The site on deoxyuridine 5'-triphosphate nucleotidohydrolase posed a problem of mixed chemistry: its strands exposed hydrophobic side chains, with acidic and basic residues close by. A binder had to cover greasy surface without stranding charges or backbone groups away from water.

Target sequence: MTQKITVSIRHLPHGEGLPLPEYQTAHAAGLDLIAAVPQDAPLTLQPGRYVLVPTGLTIALPENYEAQVRPRSGLAAKHGVTVLNAPGTIDADYRGEIGVLLINHGTEPFAIRRGERIAQMVIAPVSRAQFVAVEALPESGRGAGGFGSTGR

Starting design, a 92-residue minibinder: GKKRSAFLQFDSSEEEALKELTRYLEENPDIKSITLTYMIDKKELKSFVKALKKISEKFNVKIRFLYYFEDYGSMFFSSSAESLDEVLKELQ

All structures and effects on binding described here were inferred by computation, and none was measured.

## Variant 1: T37S, L66F, F77R

In the starting binder's strands, Thr37 grazed target Leu52, Leu66 rested on Pro54, and Phe77 covered Leu52, Pro54, Glu97 and Gly99 while its backbone hydrogen-bonded to Tyr94. The variant came out ahead in the prediction and became the current lead.

Ser37 now hydrogen-bonded to the target's Leu52 backbone, Phe66 spread over Leu52, Val53, Pro54 and Glu97, and Arg77 lay against Tyr94. Binder Glu82 gained a hydrogen bond to target His14, while Gln9 lost its bond to Leu52. Phe66 appeared to take over much of the old Phe77 patch, though no change could be credited individually.

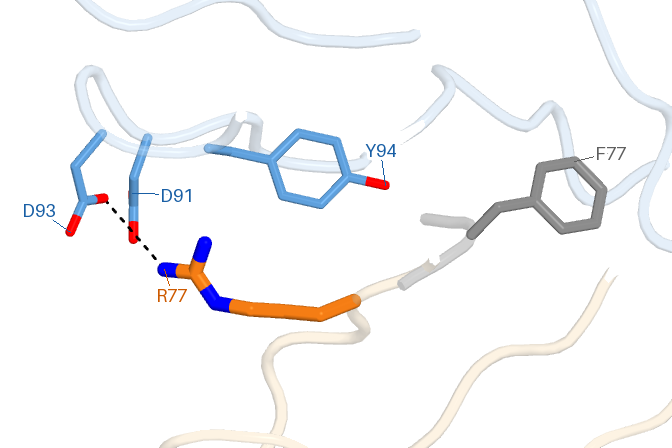
F77R near target Asp91, Asp93 and Tyr94 (blue), with the old side chain (gray) overlaid on the pose of the new one (orange). Throughout, dashed lines are the polar contacts of just the one model drawn; only those that persist from model to model count as bonds in the text.

## Variant 2: K2R, K3E, F7W

Near the binder's N-terminus, Lys2 had no lasting contact and Lys3 brushed target Asp40. Phe7, on the first strand, sat against target Val37, Pro38, Leu43 and Pro54. This combination came out behind in the prediction and was dropped.

It could not be placed reliably on the target. Tryptophan may have been too bulky for that patch, or Glu3 may have been repelled by target Asp40.

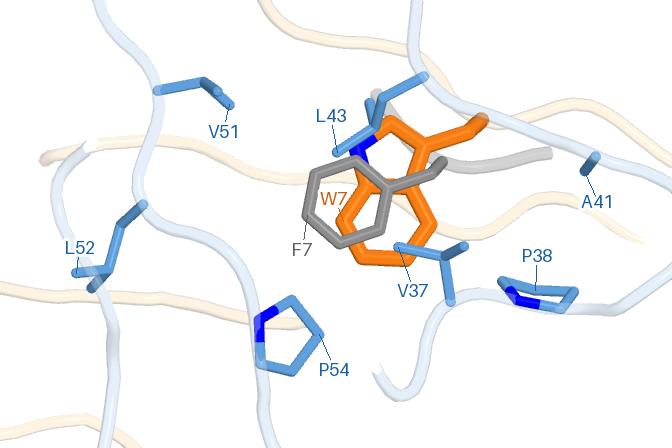
F7W among target Val37, Pro38, Leu43 and Pro54.

## Variant 3: A6K, F7L, F66L

Binder Ala6 only skimmed target Ala41, whereas Phe7 and Phe66 covered neighbouring hydrophobic patches that met at target Pro54. The prediction put the variant far behind the current lead.

No dependable binding arrangement emerged. Shrinking both rings to leucine plausibly left the hydrophobic surface poorly covered, although the added lysine could also have contributed.

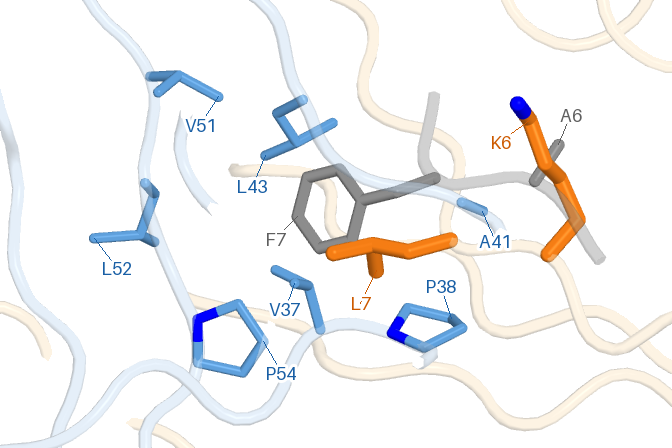
F7L and A6K beside target Val37, Ala41, Leu43 and Pro54.

## Variant 4: S80A

Ser80, in the loop after the binder's fourth strand, leaned on target Leu12. Alanine came out ahead in the prediction and was carried forward.

Ala80 kept that contact and added target Gly96. Elsewhere, binder Lys3 met target Ala41, Gln9 regained its bond to the Leu52 backbone, and Ser74 hydrogen-bonded to Asp91. Removing a hydroxyl probably made this position cheaper to bury beside a leucine.

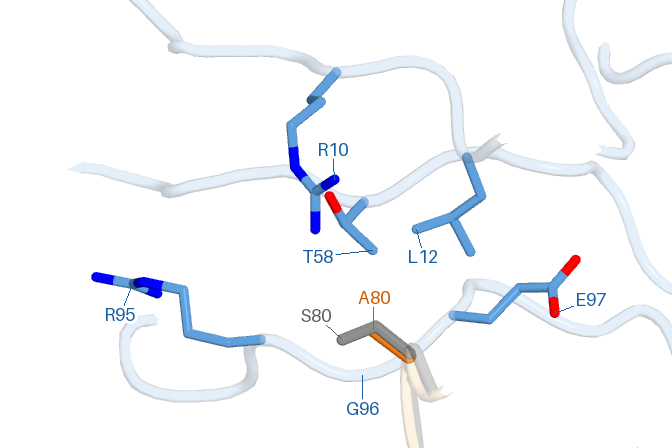
S80A near target Leu12, Arg95, Gly96 and Glu97.

## Variant 5: Y38R

Tyr38, on the binder's second strand, made no persistent contact with the target. With arginine there, the design came out ahead in the prediction and became the current lead.

Arg38 only grazed target Leu52. Binder Phe66 extended to target Gly99, but Lys3, Ser74 and Ala80 lost their respective contacts with target Ala41, Asp91 and Leu12. These shifts did not clearly explain the gain.

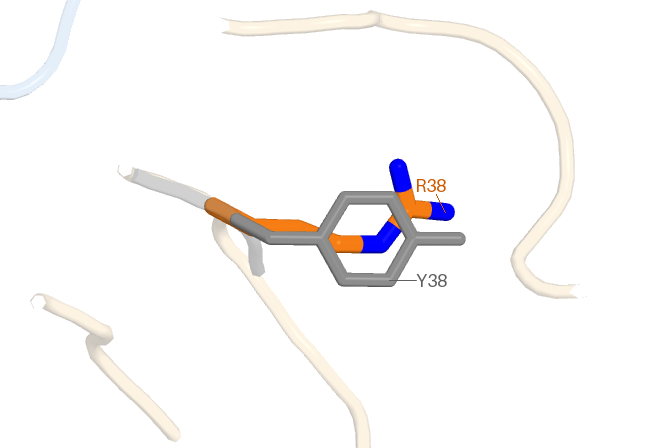
Y38R, with no target residue near enough to be drawn.

## Variant 6: D11E, F66Y, M75D

Binder Asp11 formed a salt bridge with target Arg49, Phe66 covered the Leu52 to Pro54 patch, and Met75 lay against Thr89, Ile90, Asp91 and Tyr94. Together the changes came out far behind in the prediction.

The modelled complex was too uncertain to interpret. Asp75 would have put a negative charge near target Asp91, and Tyr66 might have buried an unpaired hydroxyl, but neither effect was isolated.

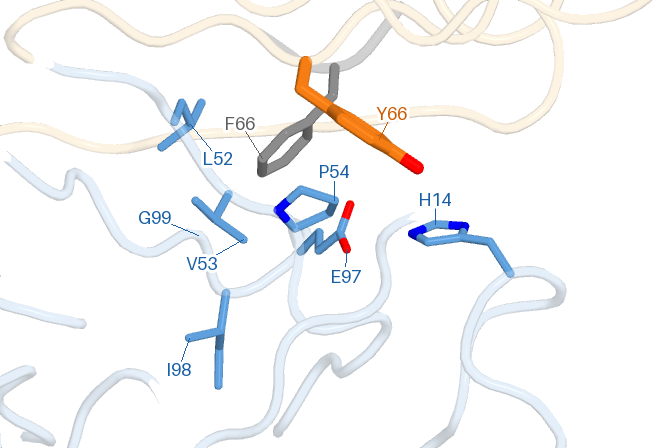
F66Y beside target Leu52, Val53, Pro54, Glu97 and Gly99.

## Variant 7: A81D

Ala81 sat in a binder loop without a stable partner on the target. This lone change came out far behind in the prediction.

The binder no longer settled into a credible position, and no direct contact of Ala81 accounted for that. Aspartate may have disturbed the loop carrying Ala80 and Glu82, or been costly to shield from water near target Leu12 and Pro13.

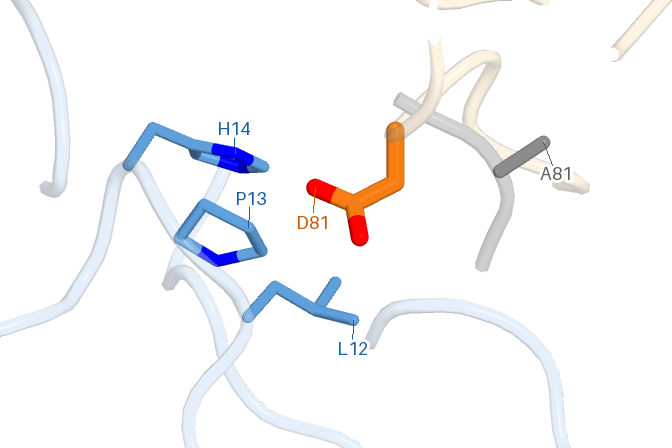
A81D near target Leu12, Pro13 and His14.

## Variant 8: R64K, Y68L, E82D

Binder Arg64 touched target His14 and paired with Glu97. Tyr68 contacted target Leu52 and Gly99, hydrogen-bonding to the latter's backbone, while Glu82 met Pro13 and bonded to His14. In the prediction, the variant came out far behind.

Lys64 just reached target His14, Leu68 kept only Leu52, and Asp82 kept only Pro13. Every replacement was shorter, so lost reach probably cost the salt bridge and hydrogen bonds, even where charge was conserved.

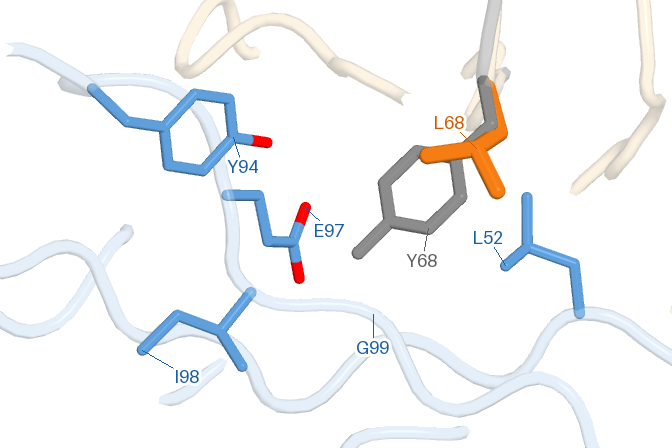
Y68L beside target Leu52, Tyr94 and Gly99.

## Variant 9: D11Y

Asp11, in the loop after the binder's first strand, held a salt bridge to target Arg49. Tyrosine came out ahead in the prediction and joined the current lead.

Tyr11 lay against target Arg49 and Tyr50 and hydrogen-bonded to the Tyr50 backbone. Binder Phe76 also picked up target Asn85. An exposed salt bridge competes with water, so ring packing plus a backbone bond was plausibly worth more.

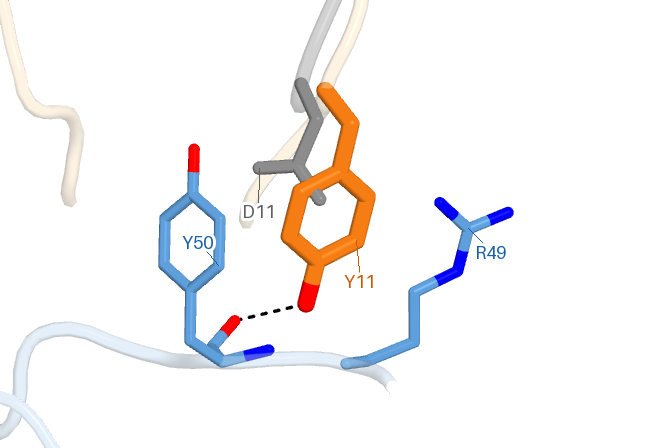
D11Y beside target Arg49 and Tyr50.

## Variant 10: Y11D, A81D, K89E

Binder Tyr11 engaged target Arg49 and Tyr50, while Ala81 and the helical Lys89 had no regular contacts. The set came out far behind in the prediction.

There was no trustworthy complex to inspect. A81D had already caused a similar setback alone, making it the likeliest cause, possibly compounded by losing Tyr11.

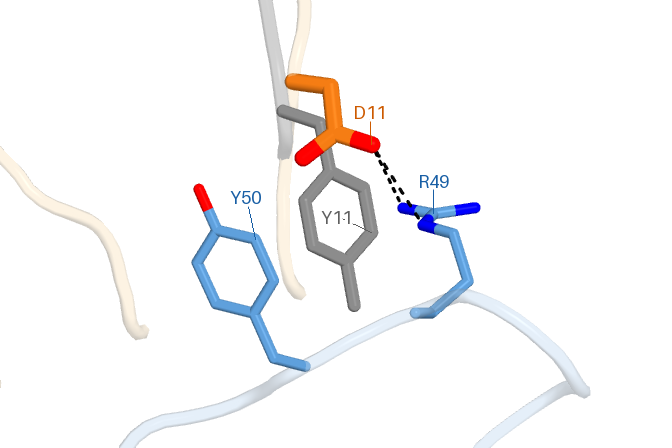
Y11D next to target Arg49 and Tyr50.

## Variant 11: Q9H

The binder's loop residue Gln9 hydrogen-bonded to the backbone of target Tyr50 and Leu52 and rested against Val51. Histidine came out about level in the prediction, so Gln9 stayed.

His9 kept the Val51 contact without the hydrogen bonds. Those bonds may have added little net stability, or the ring's packing may have compensated.

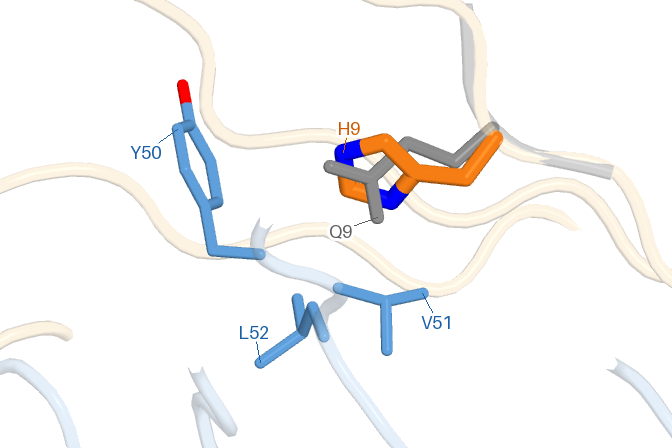
Q9H alongside target Tyr50, Val51 and Leu52.

## Variant 12: D30G

Asp30 occupied a binder loop away from the interface. The prediction left this variant roughly even with the current lead, and it was not adopted.

Gly30 likewise made no lasting contact, consistent with a position that mattered little to recognition.

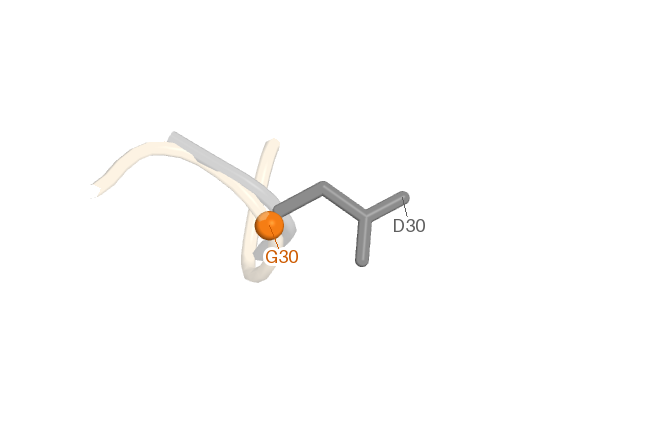
D30G, with no target residue within drawing range.

## Variant 13: Y11R

Binder Tyr11 lay over target Arg49 and Tyr50 and bonded to the Tyr50 backbone. Arginine came out far behind in the prediction.

Arg11 still touched and hydrogen-bonded to target Tyr50, but brought positive charge close to Arg49. Binder Ser37 and Met39 lost packing against target Leu52 and Leu101, and Arg64 lost a hydrogen bond to His14. Repulsion was the likely problem, since neutral tyrosine and acidic aspartate had both been accommodated here.

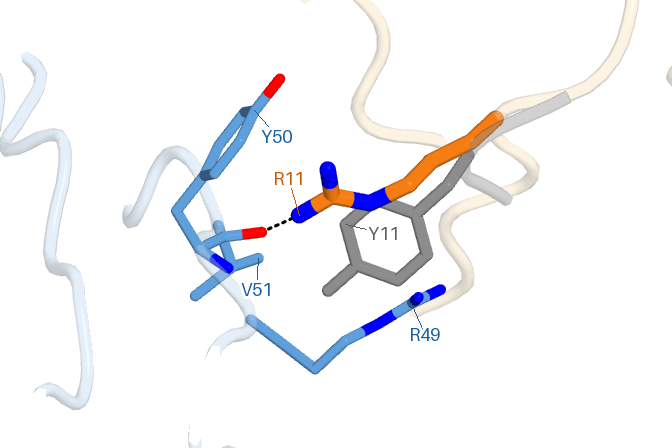
Y11R near target Arg49, Tyr50 and Val51.

## Variant 14: Y11D, Y68A, F69D

Binder Tyr11 contacted target Arg49 and Tyr50, Tyr68 spanned Leu52 and Gly99, and its strand neighbour Phe69 had no consistent target partner. This variant came out behind in the prediction.

Asp11 restored the salt bridge to target Arg49, Ala68 hardly reached Leu52, and Asp69 stayed out of contact. Binder Ser37, Met39 and Phe66 also lost some packing, although Phe76 gained target Leu101. Losing the tyrosines probably hurt, but the individual costs could not be separated.

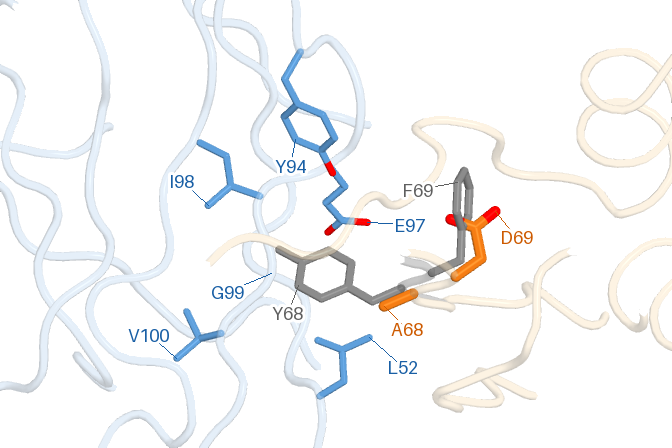
Y68A and F69D near target Leu52, Tyr94, Gly99 and Val100.

## Variant 15: F66L

From the binder's third strand, Phe66 covered target Leu52, Val53, Pro54, Glu97 and Gly99. Returning it to leucine put the design far behind in the prediction.

Leu66 reached only target Pro54. Binder Ser37 and Met39 lost packing and Arg64 lost its bond to target His14, while Phe76 gained Leu101. This isolated change suggested that the ring both covered the central patch and helped seat its neighbours, which could also explain variant 3.

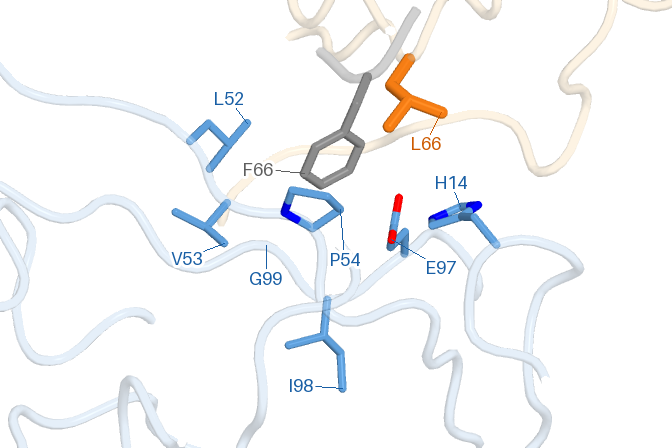
F66L facing target Leu52, Val53, Pro54, Glu97 and Gly99.

## Variant 16: Q9F, Y11D, A81D

Binder Gln9 bonded to the target backbone at Tyr50 and Leu52, Tyr11 rested on Arg49 and Tyr50, and Ala81 had no sustained contact. The combination came out far behind in the prediction.

As with every variant containing A81D, no reliable placement was found. The result therefore said little about Phe9 itself.

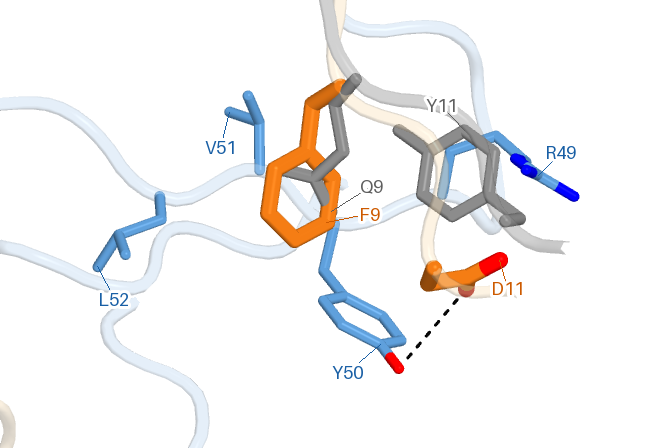
Q9F and Y11D beside target Arg49, Tyr50, Val51 and Leu52.

## What the predictions favored

The best design was variant 9, carrying D11Y, T37S, Y38R, L66F, F77R and S80A. It came out far ahead of the start in the prediction, with a confidently modelled interface.

Final sequence: GKKRSAFLQFYSSEEEALKELTRYLEENPDIKSITLSRMIDKKELKSFVKALKKISEKFNVKIRFFYYFEDYGSMFRSSAAESLDEVLKELQ

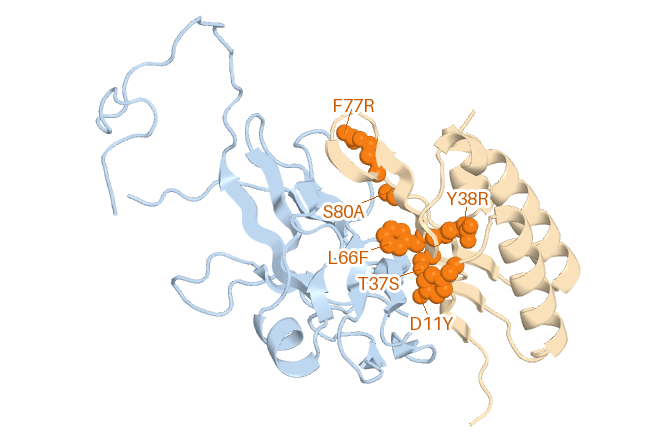
The final complex, with the target pale blue, the binder pale orange and the side chains that differ from the start as orange spheres.

The predictions favored aromatic coverage of the target surface around Leu52 and Pro54. The clearest case was phenylalanine at binder position 66. Phe7 and Tyr68 appeared to extend that coverage, though they were changed only in combinations. At binder position 11, facing target Arg49 and Tyr50, tyrosine was preferred to aspartate. Small nonpolar alanine suited binder positions 80 and 81.

Around this core, the favored binder had Ser37 bonded to the target's Leu52 backbone, Met75 against Ile90 and Tyr94, Arg77 paired with Asp93, and the long polar side chains of Arg64 and Glu82 reaching His14. Binder Arg38 helped for unclear reasons, while positions 9 and 30 tolerated the replacements tried.

The predictions argued most clearly against shrinking binder Phe66 to leucine, placing a positive charge beside target Arg49, and putting aspartate at binder position 81. With less certainty, they also disfavored shortening the binder's polar contacts or making Met75 acidic.